# Fitting a minibinder to a CHAD domain-containing protein

A tryptophan set in a proline-rich loop is the landmark of this site on a CHAD domain-containing protein from unclassified Chloroflexota. Beside the loop, the target's helices present both nonpolar and charged side chains to a 64-residue minibinder. All structures and outcomes described here are computed predictions, with no experiment behind them.

Target sequence: MPPRAPVVWTTTAVRSERFRQRIDERHRELSVQAKARGRAYRRSRAATGSDEVIRLRADFLAALGRLTTFETASVRLARCRYEAQLTVHADDLSRDYFELWQLMARRGSEQADLDARGVERLDYFATQLGRLEGFADALILAGRNVRLFPLPPMPWMLVS

Starting binder: MKVKFSAKQMIEIVNLVFSVLKNYNGKKSRESLKELLKGFSPDQRKFVKKFSLKFFDFLDKYLQ

The binder approaches with its N-terminal loop and helices 1 and 3. Each round mutates the parent sequence, meaning the best binder so far, and compares the variant with it.

## Round 1: F18Y

Let's talk about F18Y. Binder Phe18, in helix 1, rests against target Gly108, Arg121, Tyr124 and Phe125. The mutation leaves predicted binding about the same, and the parent sequence stays.

Tyrosine keeps the same partners, suggesting that the aromatic ring does the work and the hydroxyl adds little.

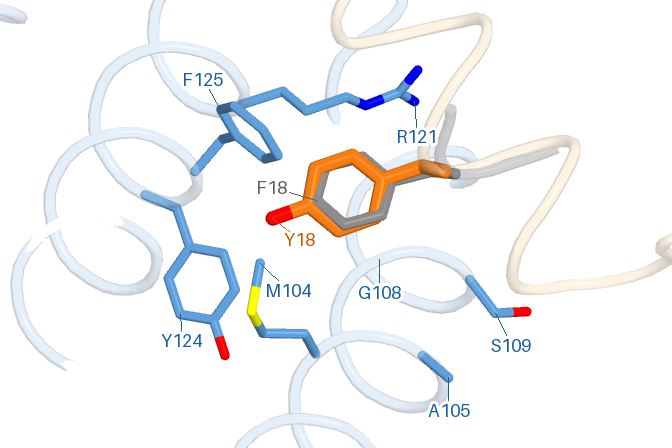
F18Y near target Gly108, Arg121, Tyr124 and Phe125, with the old side chain gray, the new one orange and target residues blue. Throughout, dashed lines are the polar contacts of just the one model drawn; the text follows the consensus of the predictions, so the two can differ.

## Round 2: N15H and F51L

Binder Asn15, in helix 1, hydrogen-bonds to target Arg121, while Phe51, in helix 3, touches target Pro152. When you put N15H and F51L into the binder, predicted affinity falls, so neither is kept.

The variant cannot be placed reliably on the target. A lost hydrogen bond or a lost ring could be responsible, but the two cannot be separated.

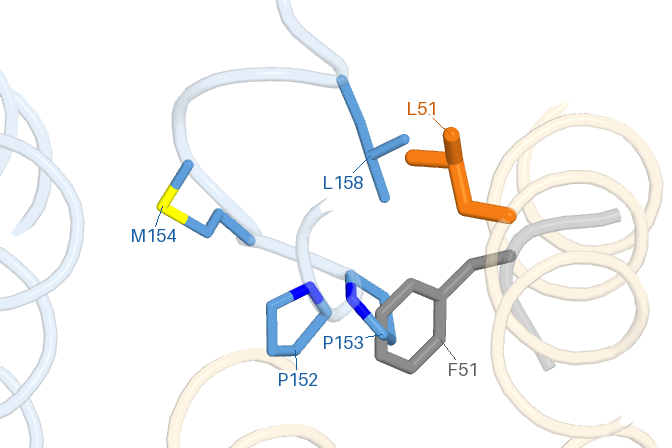
F51L beside target Pro152, Pro153, Met154 and Leu158.

## Round 3: F58E

F58E replaces a helix 3 phenylalanine that lies against target Pro150. The variant is predicted to be on par with the parent sequence, which is retained.

Glutamate still reaches target Pro150, and binder Phe55 now touches it too. The ring at position 58 appears dispensable.

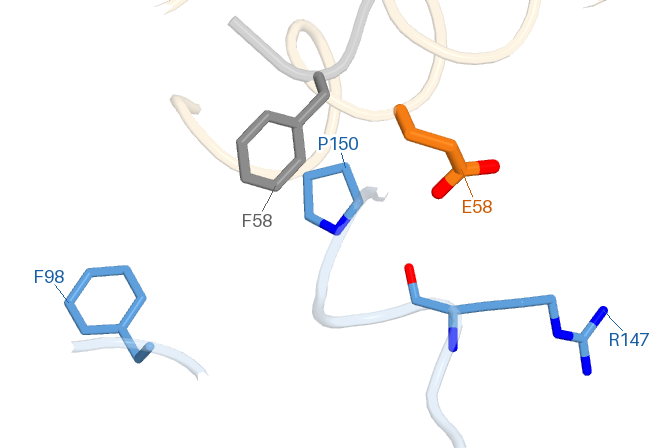
F58E with target Phe98, Arg147 and Pro150.

## Round 4: M10I and I11V

Consider M10I and I11V, both in helix 1. Met10 contacts target Arg55 and Trp156, and Ile11 contacts target Gly118, Val119 and Leu122. Together the mutations hurt predicted binding and are dropped.

No dependable bound arrangement emerges. Both replacements have less reach, which might loosen the packing, although neither can be blamed individually.

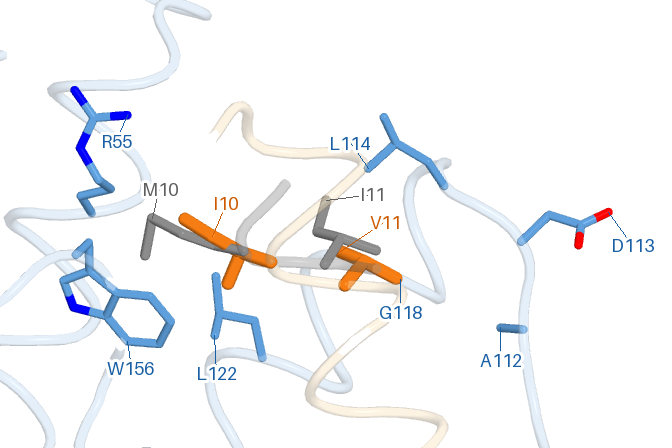
M10I and I11V among target Arg55, Gly118, Leu122 and Trp156.

## Round 5: L21M

Binder Leu21, in helix 1, touches target Ala105. When you put L21M into the binder, predicted affinity rises sharply, and the variant becomes the parent sequence.

Met21 keeps that contact and extends to target Trp101, Met104 and Pro152. Its longer, unbranched chain probably fills space between the target's helix and loop. Binder Val17 and Phe55 also gain contacts with the loop's prolines.

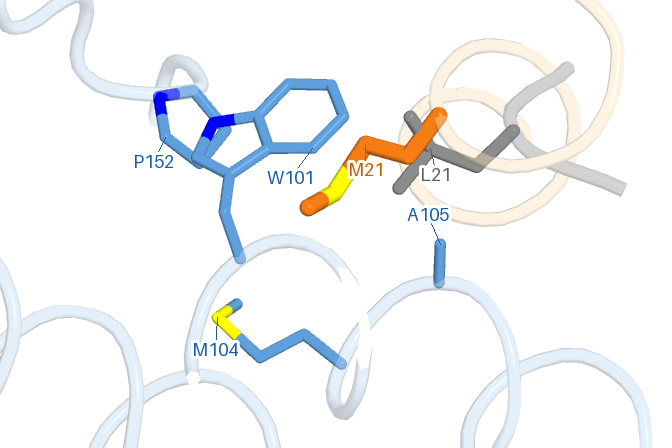
L21M with target Trp101, Met104, Ala105 and Pro152.

## Round 6: F18D

F18D removes the helix 1 ring that now meets target Met104, Gly108, Arg121, Tyr124 and Phe125. This binder is predicted to be far looser than the parent sequence, so Phe18 stays.

Aspartate forms a salt bridge with target Arg121 but loses target Met104 and Tyr124. The charge pair apparently cannot repay the lost packing and the cost of stripping water from a carboxylate.

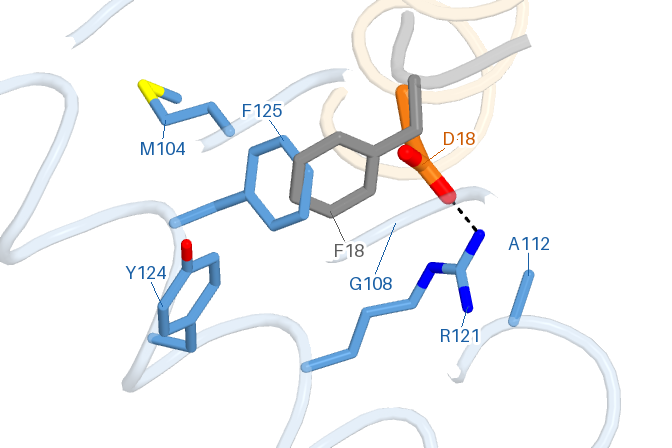
F18D among target Met104, Arg121, Tyr124 and Phe125.

## Round 7: F55I

Let's turn to F55I. Binder Phe55, in helix 3, nestles against target Trp101, Leu151, Pro152 and Pro153. The mutation hurts predicted binding and is set aside.

Isoleucine only grazes target Pro150, and binder Val17 and Met21 lose their proline contacts. The large ring seems to help seat the target loop against both binder helices.

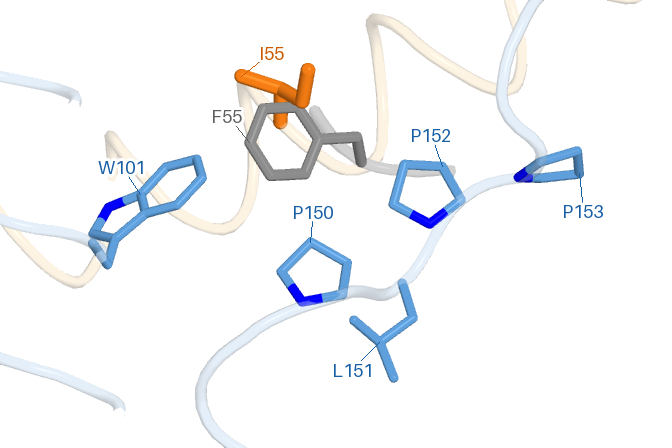
F55I beside target Trp101 and the loop from Pro150 to Pro153.

## Round 8: M10F

Binder Met10 now lies among target Arg55, Leu122 and Trp156. When you put M10F into helix 1, modelled affinity falls, and methionine is retained.

Phenylalanine keeps these partners and adds target Pro155, so the contacts do not explain the decline. A rigid ring may simply fit less comfortably than a flexible chain.

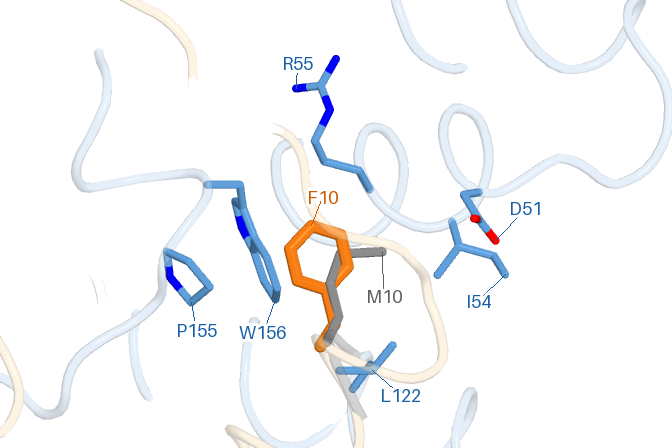
M10F with target Arg55, Leu122, Pro155 and Trp156.

## Round 9: M21I

M21I alters the helix 1 residue spanning target Trp101, Met104, Ala105 and Pro152. The prediction is a much looser binder, and the parent sequence stands.

Isoleucine holds target Trp101 and Ala105 but misses Met104 and Pro152. Like the original leucine, it is nonpolar but branched and shorter than methionine, suggesting that reach matters here.

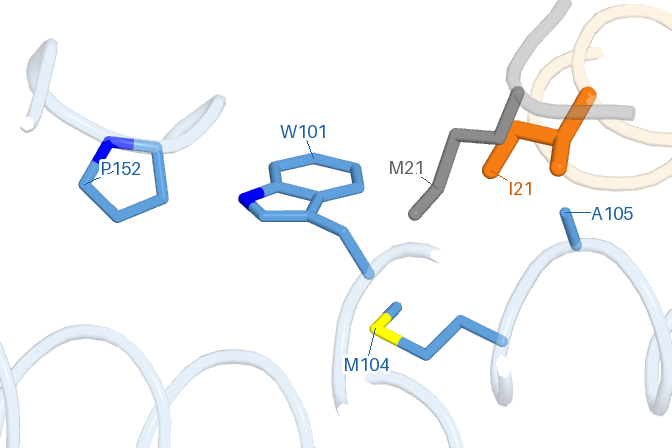
M21I with target Trp101, Met104, Ala105 and Pro152.

## Round 10: A7L

Let's talk about A7L. Binder Ala7, early in helix 1, touches target Ile54 and makes a backbone hydrogen bond to target Asp51. The mutation weakens predicted binding and is not kept.

Leucine still meets target Ile54, but the hydrogen bond disappears. Its bulk probably holds this end of the helix away from the target.

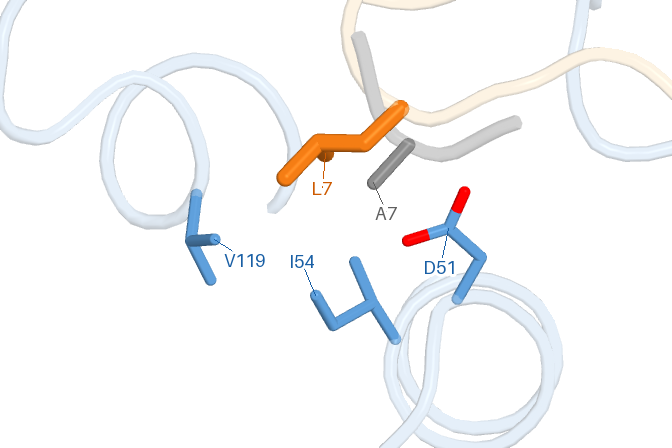
A7L near target Asp51, Ile54 and Val119.

## Round 11: F55Y

F55Y adds a hydroxyl to the helix 3 ring that contacts target Trp101, Leu151, Pro152 and Pro153. When you put it into the binder, predicted affinity falls, so Phe55 remains.

Tyrosine preserves the packing and even hydrogen-bonds to target Trp101, leaving no obvious cause among the contacts. Burying the polar group may cost more than the bond returns.

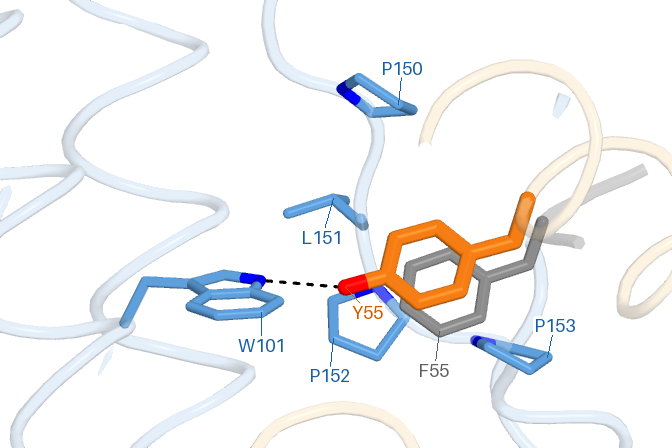
F55Y beside target Trp101, Leu151, Pro152 and Pro153.

## Round 12: F58G

F58G removes the helix 3 side chain resting on target Pro150. The variant is predicted to bind more tightly than the parent sequence and replaces it.

Glycine scarcely reaches that proline, but binder Leu59 now lies against it. Clearing position 58 may let the neighbor settle closer, which would also explain why the larger glutamate brings no gain.

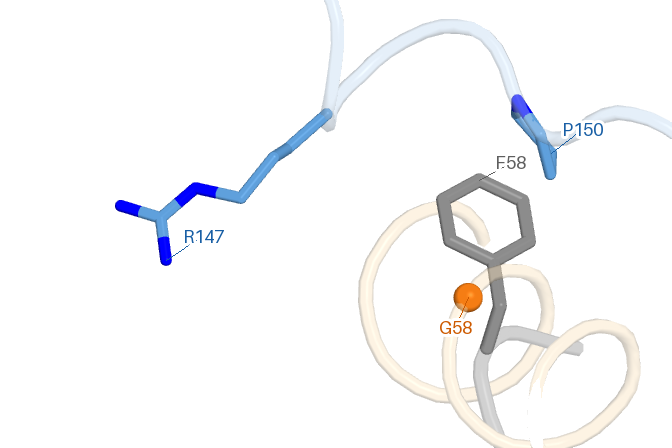
F58G with target Arg147 and Pro150.

## Round 13: S52M

Now consider S52M. Binder Ser52, in helix 3, only brushes target Pro153. The mutation helps predicted binding and is carried forward.

Methionine makes equally marginal contact, so local packing does not account for the gain. Binder Tyr62 shifts from target Phe98 to Phe149, which may reflect an indirect effect on the helix.

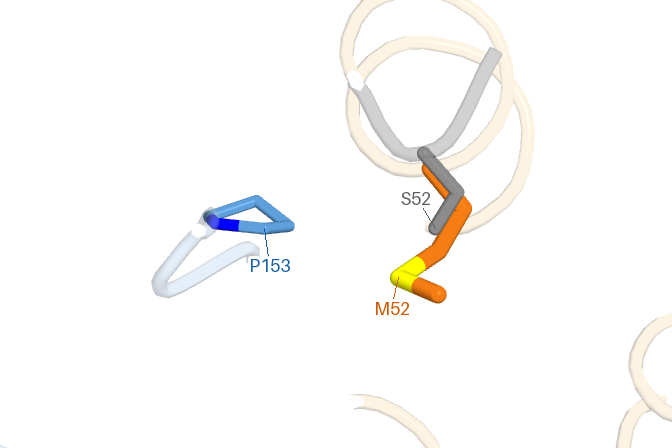
S52M near target Pro153.

## Round 14: F47V

Binder Phe47, in helix 3, currently touches target Met157. When you put F47V into the binder, predicted affinity holds, and the parent sequence is unchanged.

Valine contacts target Pro155 instead. This part of the loop seems to accommodate nonpolar side chains of different sizes.

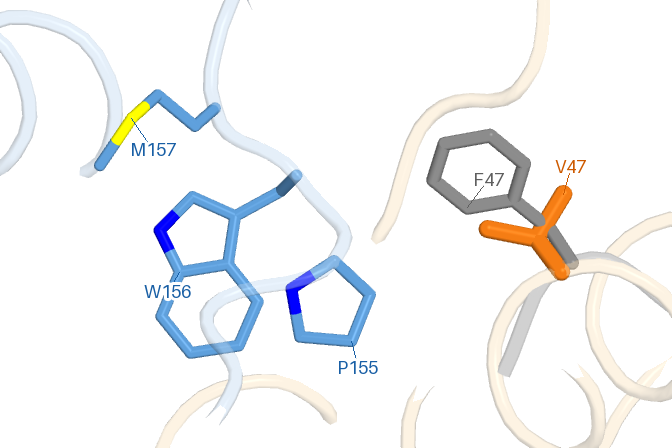
F47V beside target Pro155, Trp156 and Met157.

## Round 15: F51M and L63Y

F51M and L63Y both alter helix 3, where Phe51 now touches target Pro155 and Leu63 touches target Phe149. The computed outcome is a tighter binder, and both mutations enter the parent sequence.

Met51 contacts target Pro153 as well as Pro155, while Tyr63 stays on target Phe149. Elsewhere, binder Lys4 gains a salt bridge to target Glu52, and binder Tyr62 gains a backbone hydrogen bond to target Arg147. Any of these could contribute, and neither mutation can be credited alone.

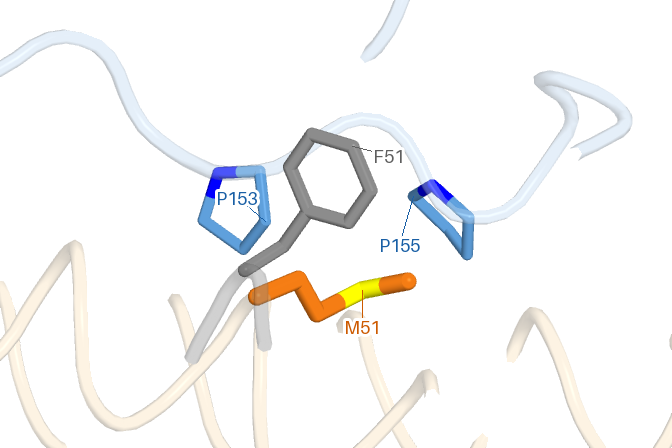
F51M with target Pro153 and Pro155.

## Round 16: Y62D

Let's talk about Y62D. Besides making its backbone hydrogen bond, binder Tyr62 in helix 3 lies along target Arg147, Leu148 and Phe149. The mutation hurts predicted binding and is discarded.

Aspartate gives up these interactions and touches target Pro150, while binder Tyr63 loses target Phe149. A small, charged side chain probably cannot cover this stretch of loop as a ring does.

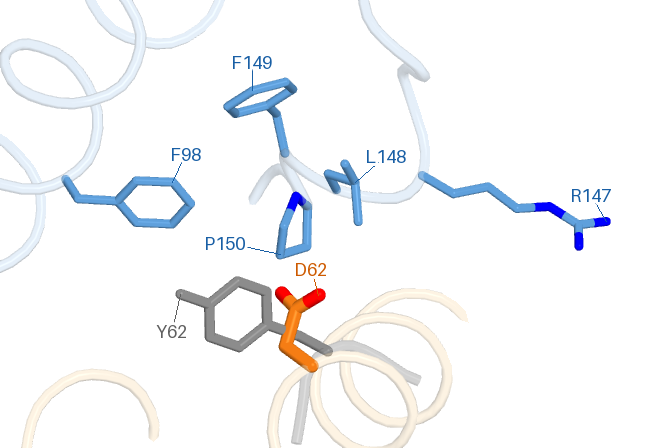
Y62D near target Arg147, Leu148, Phe149 and Pro150.

## Round 17: M10K

Binder Met10, in helix 1, now contacts target Arg55, Leu122, Pro155 and Trp156. When you substitute lysine to make M10K, expected affinity falls, so methionine stays.

Lysine retains only target Leu122 and Trp156, and binder Lys4 loses its salt bridge. A positive charge is probably unwelcome in a largely nonpolar niche bordered by arginine.

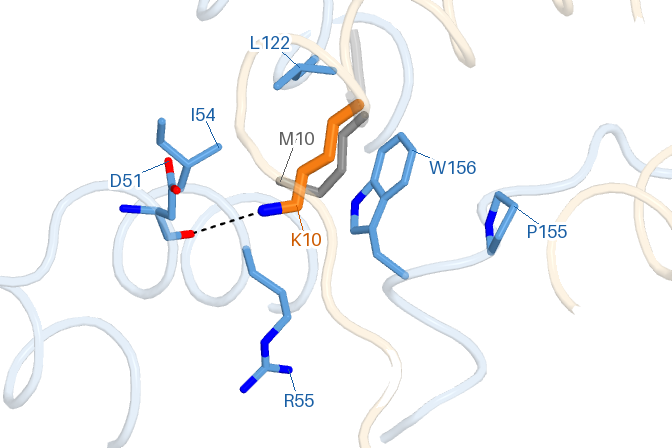
M10K among target Arg55, Leu122, Pro155 and Trp156.

## Round 18: V17S

V17S changes a helix 1 valine that touches target Phe125 and Pro153. Predicted binding is on par with the parent sequence, which keeps Val17.

Serine retains target Phe125 and loses Pro153, which binder Met52 picks up. Such redistribution may offset the loss.

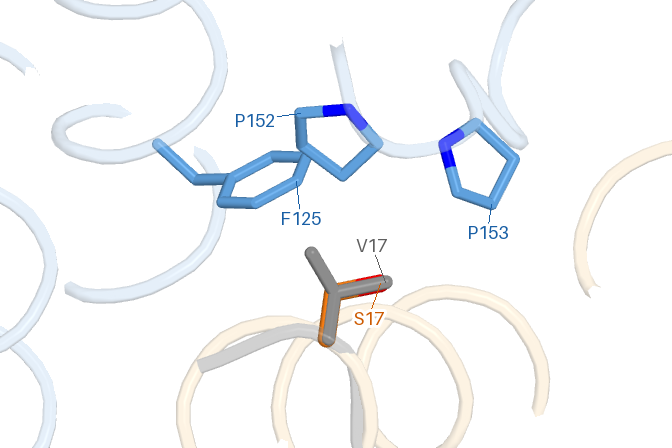
V17S beside target Phe125, Pro152 and Pro153.

## What this target wants from a binder

The best design is the round 15 variant, carrying L21M, F51M, S52M, F58G and L63Y. Its predicted binding is far better than that of the starting binder, and its interface is modelled with confidence.

Final binder: MKVKFSAKQMIEIVNLVFSVMKNYNGKKSRESLKELLKGFSPDQRKFVKKMMLKFFDGLDKYYQ

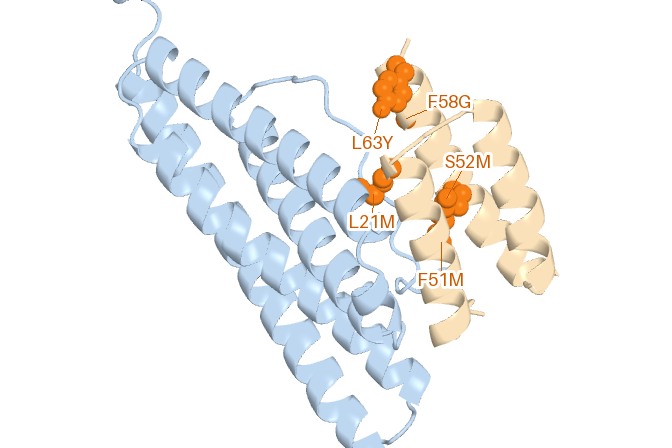
The whole final complex, with the target pale blue, the binder pale orange and side chains that differ from the start as orange spheres.

The predictions favor a nonpolar center built on binder positions 18, 21 and 55. Position 18 suits an aromatic ring, either phenylalanine or tyrosine, against target Tyr124 and Phe125. Position 21 suits methionine, which reaches from target Met104 to Pro152. Position 55 suits phenylalanine between target Trp101 and the proline-rich loop.

Around this center, they favor a small Ala7, a flexible, uncharged Met10 beside target Trp156, and an aromatic Tyr62 along target Arg147 to Phe149. Binder Gly58 and Met52 are also preferred, perhaps for indirect reasons, while Met51 and Tyr63 are supported only as a pair. Positions 17 and 47 tolerate the smaller residues tried.

The predictions disfavor extra bulk at position 7, a ring or positive charge at 10, aspartate at 18 or 62, shorter branched chains at 21 or 55, and a hydroxyl on the ring at 55. At the center of this site, close nonpolar packing is predicted to count for more than an added salt bridge or hydrogen bond.